# Minibinder variants against a thioredoxin domain-containing protein

The target was a thioredoxin domain-containing protein from Pseudomonadota.

Target sequence: MPEIVVSDLSQLETAINESPAVLAYFSGPNCNVCKVVKPKILELLKSQFPQMDLYYVDCDALPQAASQYGVLSIPAVALFFDRKETKRLVRTFSIGELEQAISRPYELLFTD

Starting minibinder sequence: MKLRELIDEARKTDDDKVLEKLLKKAKKILEKMKKKYGGDDDDDDDKSEYLEIISYFFTSMEERIFEGSISPEFTRRALRMLRRFVKEFNVDDD

Modelled complex:
Amino acid sequence: MPEIVVSDLSQLETAINESPAVLAYFSGPNCNVCKVVKPKILELLKSQFPQMDLYYVDCDALPQAASQYGVLSIPAVALFFDRKETKRLVRTFSIGELEQAISRPYELLFTD
Amino acid sequence: MKLRELIDEARKTDDDKVLEKLLKKAKKILEKMKKKYGGDDDDDDDKSEYLEIISYFFTSMEERIFEGSISPEFTRRALRMLRRFVKEFNVDDD
């Protein structure tokens, strides 16, 4: 399950509109918590949600992405399924909370 | 008409007009469920969250139809999502 480093805002907007499942991860190079959390998210997606990609947003490099999505603190995760933001988790969340937030919409979208 | 009957009807046809009519019926069922299970107690909170997720998917399907991207799979998927809610919570399907 690859990490995609967002190079401009339109790349993220296109992913949300065209990919069935997007995890937008808002972070920054000076956020130590963000660095610890990211590999845990990637392992969760690889092991349980292989059809969801992580889109990494460096909020220092792309401040307009943080502004457009209303991200006031990092780390933040915004979950998008079939174009719609279903959940947002900010700063103090566990991998278990994230797993629960992904599980139901993912199951509804990808299981017939 | 009950949800199971709508599901059976949707599986028997590829007619876009019939499937679009069935999708509108599915939306009415969703709205009834949201009204019925939108309360504050713990059972209704889990049901309400589930229905809100289904509602996001219905909204996305409606937008794609408005854009001209109609598909028989929208109706069938919409009905299956409602069936999953009914089975998960063992509720009546009006």

Every structure and every effect on binding described here was predicted by computer, and none was measured.

## Helix 3 and the adjoining loop

The first variant carried S69T, at a binder loop residue that had no lasting contact with the target. Its predicted effect was to leave binding about as it was. T69 also stayed clear of the target, so the added methyl group probably had nothing to engage. The starting design remained the parent sequence.

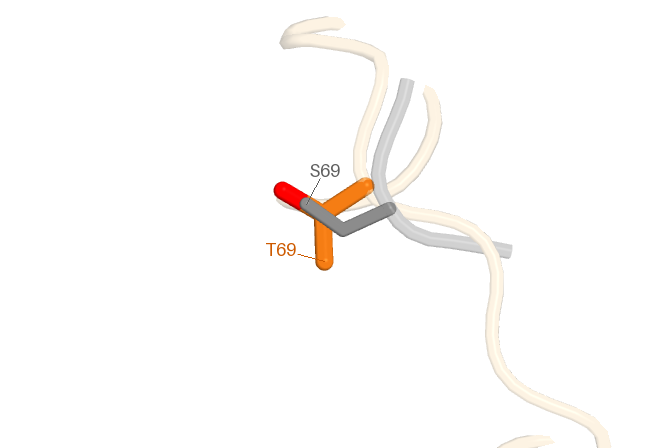
S69T, with no target residue near enough to draw; close-ups show the old side chain in gray, the new one in orange and any target residues in blue. Only one of the repeated predictions is pictured each time, with dashes for its possible hydrogen bonds; the text goes by what most predictions agree on, which may be fewer bonds.

The variant I54S+F57S+R80K altered both helix 3 and helix 4. Binder F57 had rested against target F81, D82, P105, L108 and L109, while binder I54 grazed target L108 and binder R80 formed a salt bridge with target D112. What these mutations produced was much weaker predicted binding, and the binder could not be placed reliably on the target. Small, polar serines would cover a mostly hydrophobic patch poorly, although the three effects could not be separated.

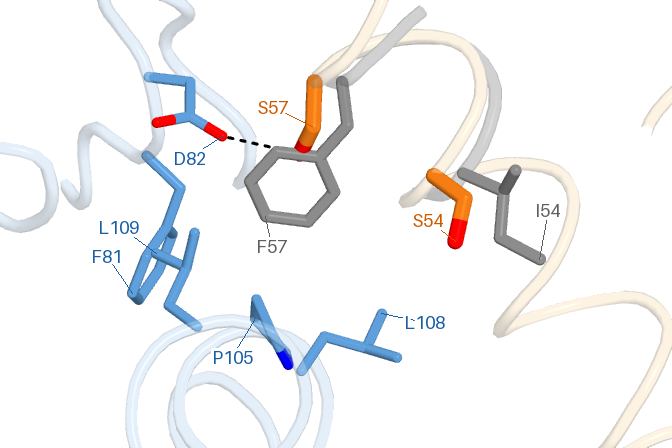
F57S and I54S beside target F81, D82, P105, L108 and L109.

E67D shortened a helix 3 side chain that had formed a salt bridge with target R83. In short, binding was predicted to be far worse. D67 kept the negative charge but made no persistent contact with the target. Aspartate is one methylene group shorter than glutamate, which probably made the arginine harder to reach from this position.

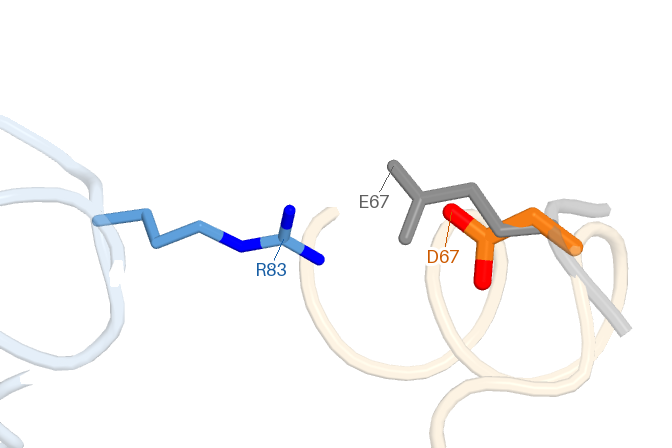
E67D beside target R83.

In I53M+E67Q+M81R, the binder residues replaced were I53, which lay against target R104 and P105, E67, the partner of target R83, and M81, which touched target L108 from helix 4. The computed strength of binding shrank sharply, and no dependable arrangement of the complex emerged. Glutamine removed the charge facing target R83, and arginine introduced a charge where a leucine had been contacted. Either could have been costly, as could the change in shape at binder position 53.

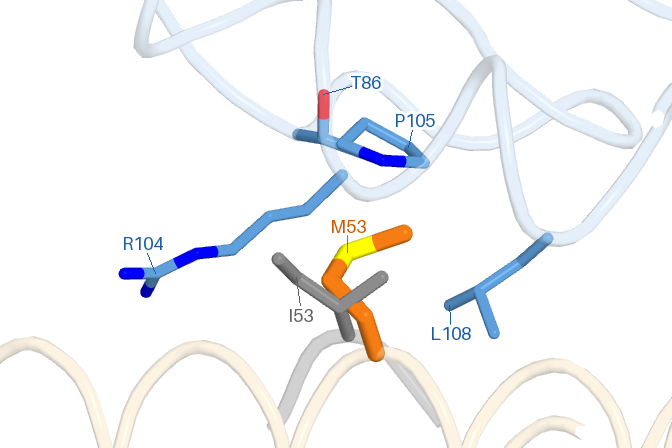
I53M among target T86, R104, P105 and L108.

D46E+R64Y+R84H changed three charged residues. Binder D46 had paired with target R104, and binder R64 had paired with target D82 while lying against the like-charged target R83. On helix 4, binder R84 had hydrogen-bonded to the backbone of target E107 and T111. This variant was predicted to be a far poorer binder than the parent sequence, and its position on the target was uncertain. Neither tyrosine nor histidine reproduces the charge and flexible reach of arginine, but no single mutation could be blamed.

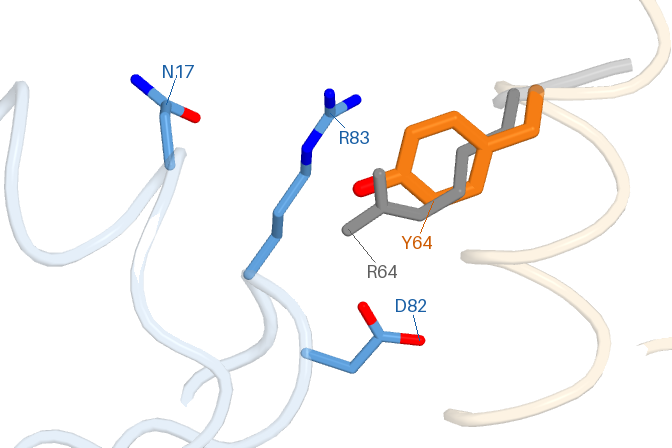
R64Y near target N17, D82 and R83, with the variant superimposed on the earlier design's pose.

R64H changed only the binder arginine that had bridged to target D82 and touched target R83. What it did to predicted binding was weaken it greatly, again leaving no trustworthy model of the complex. Histidine is shorter and mostly uncharged at neutral pH. The attraction to target D82 therefore seemed to outweigh any repulsion between the neighbouring arginines.

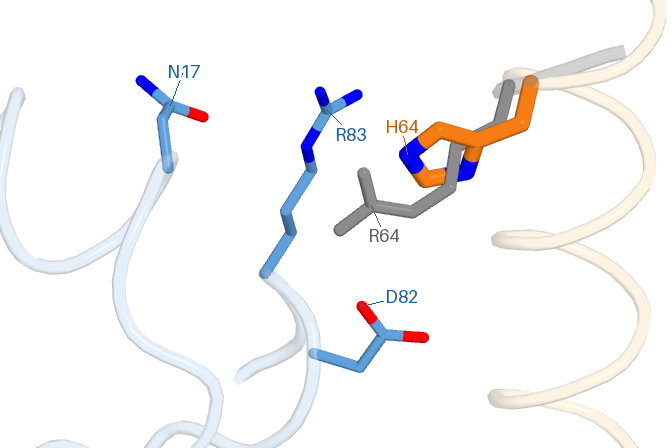
R64H near target N17, D82 and R83, overlaid on the pose of the earlier design.

Y56E+E63N+E88I involved binder Y56, which had leaned on target K84 and T86, and binder E63, which had formed a salt bridge with target K84. Binder E88, on helix 4, had only brushed target R104. The combination produced far weaker computed binding, with no well-defined docking position. Removing both a nonpolar surface and a charge partner from around target K84 was a plausible cause, though not an isolated one. None of the variants so far had displaced the starting design.

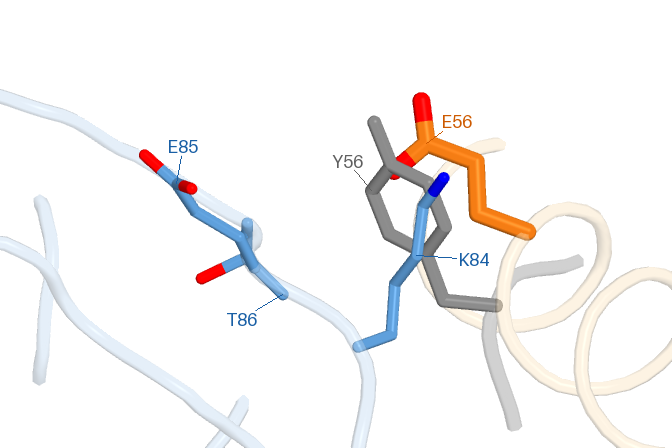
Y56E beside target K84, E85 and T86.

## Side chains facing target L108 and the K84 strand

M81Q replaced the binder methionine that touched target L108 with a polar residue of similar length. The short version was a prediction of worse binding, and the mutation was not kept. Q81 still met target L108. Elsewhere, binder R77 gained a salt bridge with target D82, and binder D46 lost its bridge with target R104. An amide was probably a poorer neighbour for leucine than the nonpolar methionine had been.

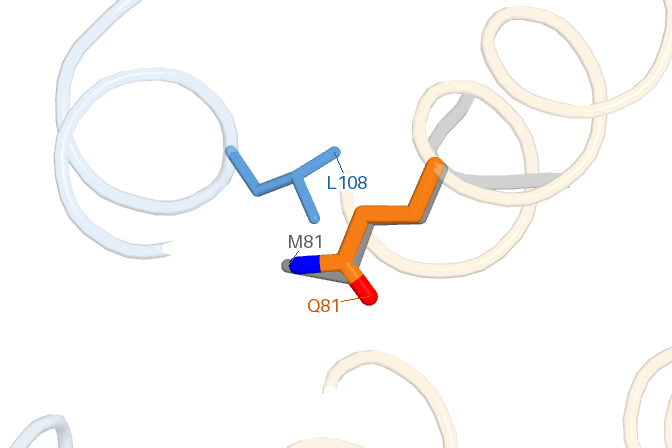
M81Q beside target L108.

F57K put a lysine in place of the binder ring that had covered target F81, D82, P105, L108 and L109. Predicted binding strength fell steeply, the complex could not be modelled with confidence, and the parent sequence stood. Although target D82 offered a negative charge nearby, the rest of the patch was hydrophobic. Burying a charged amine there would probably cost more than pairing it could repay.

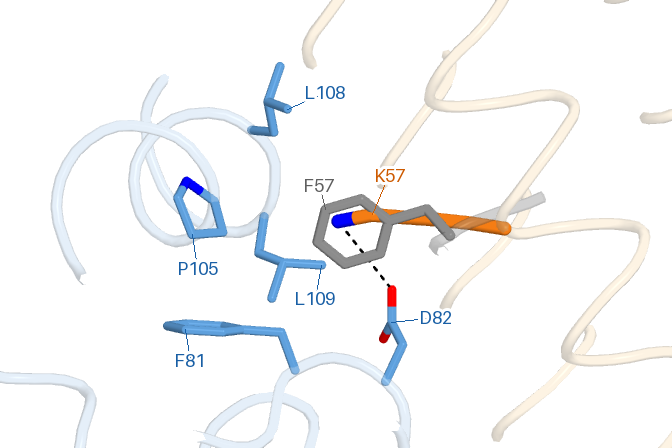
F57K beside target F81, D82, P105, L108 and L109.

Y56L exchanged the binder tyrosine lying against target K84 and T86 for a smaller, wholly nonpolar residue. The variant was predicted to be a better binder and became the parent sequence. L56 touched the same residues, so the contacts alone did not explain the gain. Leucine may have fitted more closely against the hydrocarbon portions of the lysine and threonine, and it also favours helices more than tyrosine does.

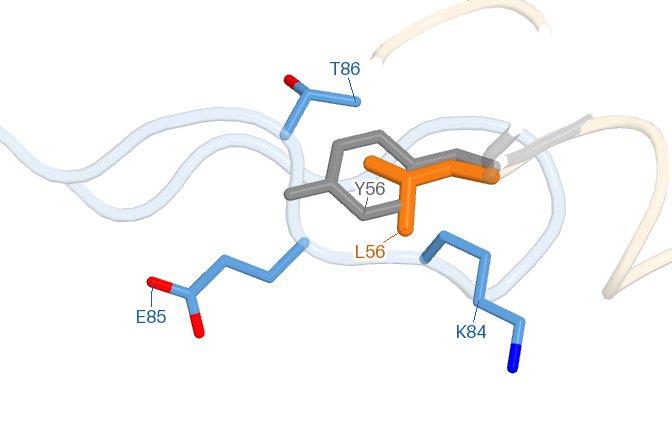
Y56L beside target K84, E85 and T86.

L23F+L56Y+M61I returned tyrosine to the binder position facing target K84 and T86. It also changed binder L23 in helix 2 and M61 in helix 3, neither of which had a regular contact with the target. The predicted effect was to weaken binding, so the Y56L design was retained. Y56 met the same target residues, while F23 and I61 stayed out of the interface. The result agreed with a preference for leucine at position 56, although the other mutations may have contributed.

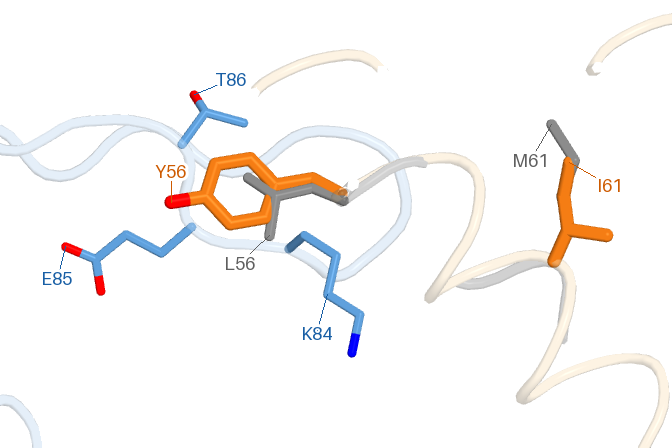
L56Y and M61I, with target K84, E85 and T86.

E52R+F57L+M61F lay entirely within helix 3. Binder E52 and M61 had made no sustained contact with the target, whereas binder F57 in this parent touched target F81, D82, P105 and L108. What the set produced was tighter predicted binding, and it became the new parent sequence.

Binder R52 hydrogen-bonded to the backbone of target T86, L57 nestled against target F81, L108 and L109, and F61 lightly touched target D82 and L109. On helix 4, binder R77 gained contact with target L109 and hydrogen bonds to the backbone of target L108 and T111. The bridge from binder D46 to target R104 disappeared, suggesting that it was dispensable. Unlike serine or lysine, leucine kept position 57 hydrophobic, but the credit belonged to the three mutations together.

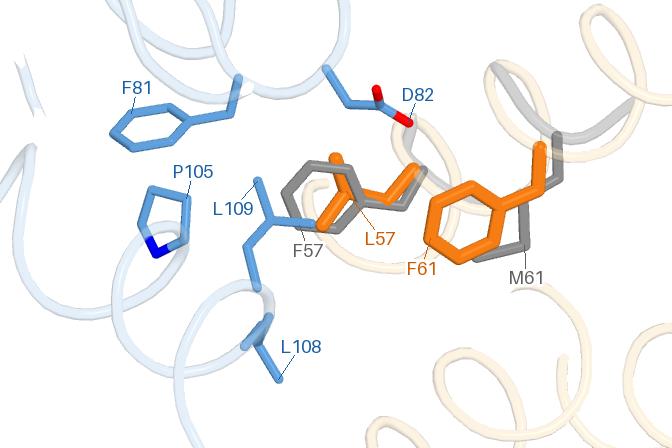
F57L and M61F beside target F81, D82, P105, L108 and L109.

## The target D82 loop, helix 4 and the periphery

S60A removed the hydroxyl from a binder serine that had hydrogen-bonded to both the side chain and backbone of target D82, while also touching target K84. Put briefly, the prediction was for worse binding, and the parent sequence was kept. A60 still lay against both residues, but the hydrogen bonds were gone. The serine thus appeared to do more than fill a small space, since its hydroxyl supplied a polar partner for the target loop.

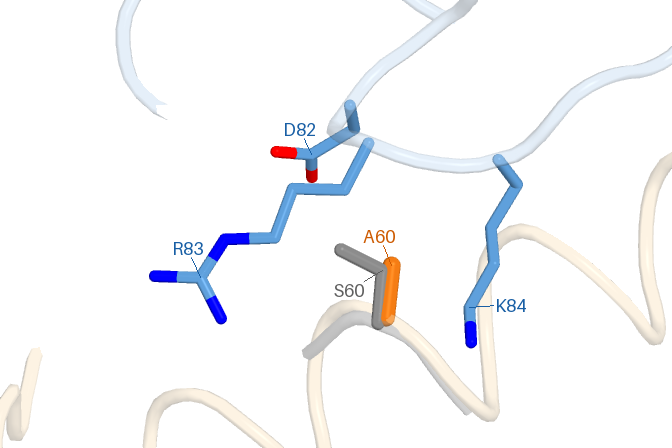
S60A beside target D82, R83 and K84.

R11K+E67D+L79A shortened the binder partner of target R83. It also changed binder R11 in helix 1 and L79 in helix 4, which had no consistent target contacts. Computed binding strength dropped greatly, and the variant was set aside.

K11 and A79 remained away from the target, and this time D67 did bridge to target R83. However, binder S60 lost its hydrogen bond to the target D82 side chain. Binder R77 gave up its bonds to the backbone of target L108 and L109 and met target P20 and D82 instead, while binder S69 bonded to target R83. The shorter acid may have reached its partner only by shifting the interface, although L79A could also have disturbed the binder's own fold.

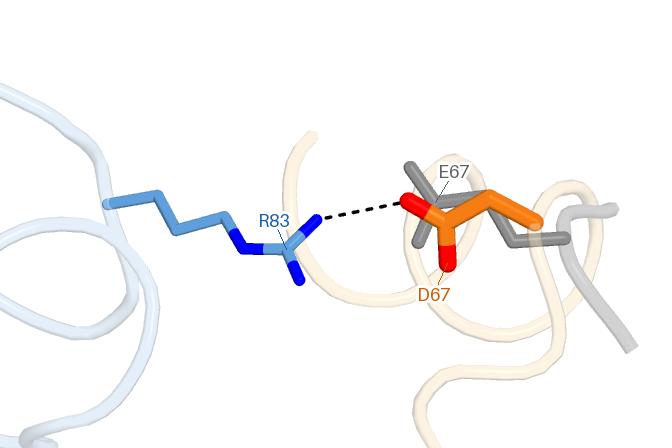
E67D beside target R83.

M81I offered another hydrophobic residue in place of the binder methionine touching target L108. The variant was predicted to be a much poorer binder than the parent sequence, which stayed unchanged. I81 still touched target L108, so no lost contact accounted for the drop. Isoleucine branches next to the backbone and is less adaptable than methionine. Taken with M81Q, this suggested that the position needed a side chain that was both nonpolar and unbranched.

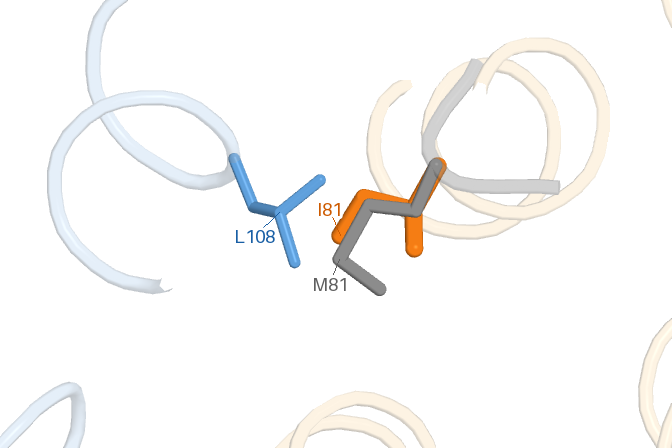
M81I beside target L108.

E9K+D45A+K87E changed charges in binder helices 1, 3 and 4, at positions with no stable contact with the target. Its computed effect was to leave binding essentially unchanged, and it was not carried forward. The new residues also stayed out of the interface, and binder E73 came near the like-charged target D112 without evident cost. These positions were probably too far from the contact surface for their charges to matter much.

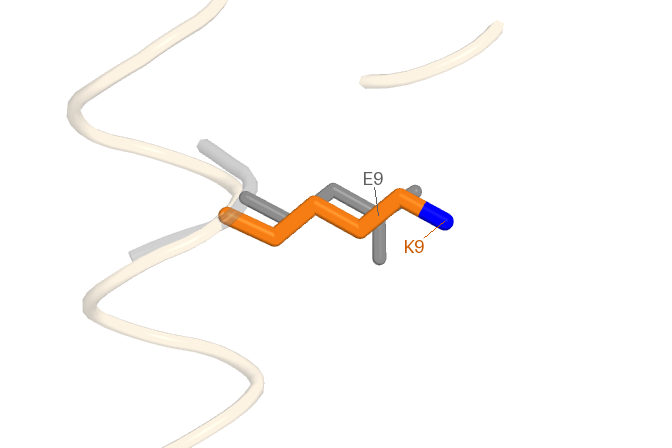
E9K, with no target residue close enough to appear.

T59E+R64H+M81I changed binder T59, which had touched target K84, together with binder R64 at target D82 and R83, and binder M81 at target L108. The result was far weaker predicted binding, and the parent sequence was retained.

Binder E59 gained a salt bridge with target K84, H64 made a hydrogen bond to target D82 in place of the salt bridge, and I81 still met target L108. Binder R84 gained a bond to the backbone of target E107, but binder R77 lost its hold on target L108, L109 and T111. R64H and M81I had each been very damaging alone, so they probably masked any benefit from T59E.

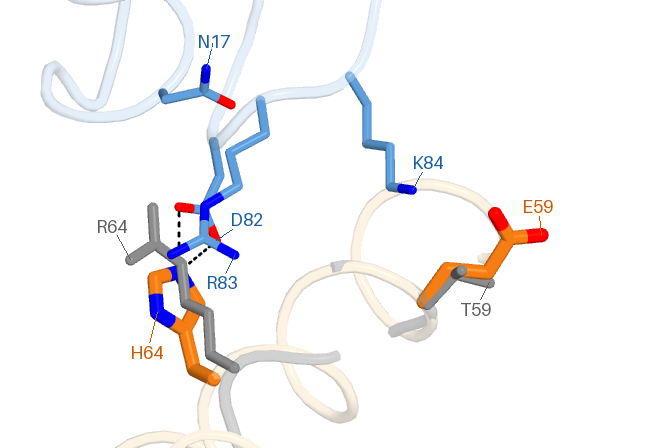
R64H and T59E near target N17, D82, R83 and K84.

## The resulting interface

The best design overall carried E52R+Y56L+F57L+M61F. It was predicted to bind far better than the starting design, and its interface was modelled with confidence.

Final sequence: MKLRELIDEARKTDDDKVLEKLLKKAKKILEKMKKKYGGDDDDDDDKSEYLRIISLLFTSFEERIFEGSISPEFTRRALRMLRRFVKEFNVDDD

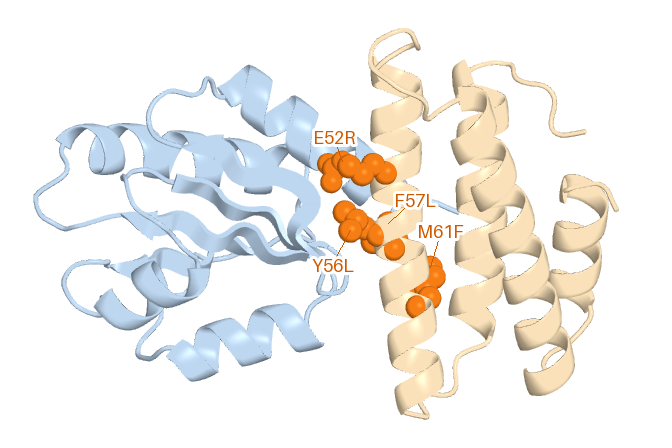
The whole final complex, with the target in pale blue, the binder in pale orange and the side chains that differ from the start as orange spheres.

The predictions favoured a binder that covered target F81, L108 and L109 with nonpolar side chains. Binder position 57 worked with phenylalanine or leucine, and position 81 did best with methionine. Binder Y50, I53 and I54 extended this surface over target R104, P105 and L108, while leucine was preferred to tyrosine at binder position 56, against target K84 and T86.

Along target D82, R83 and K84, the predictions favoured polar partners of the proper length and charge: a serine hydroxyl at binder position 60, arginine at 64 and glutamate at 67. The best design also paired binder E63 with target K84, bonded binder R52 to the target T86 backbone and paired binder E88 with target R104. Binder R77, R80 and R84 engaged the target's tail between E107 and D112. None of these further contacts was tested alone.

The changes to avoid, according to the predictions, were polar or charged residues at binder positions 57 and 81, isoleucine at 81, loss of the hydroxyl at 60, histidine at 64 and aspartate at 67. Even a substitution that preserved charge or hydrophobicity could be costly if it altered the reach or shape of a side chain facing this target.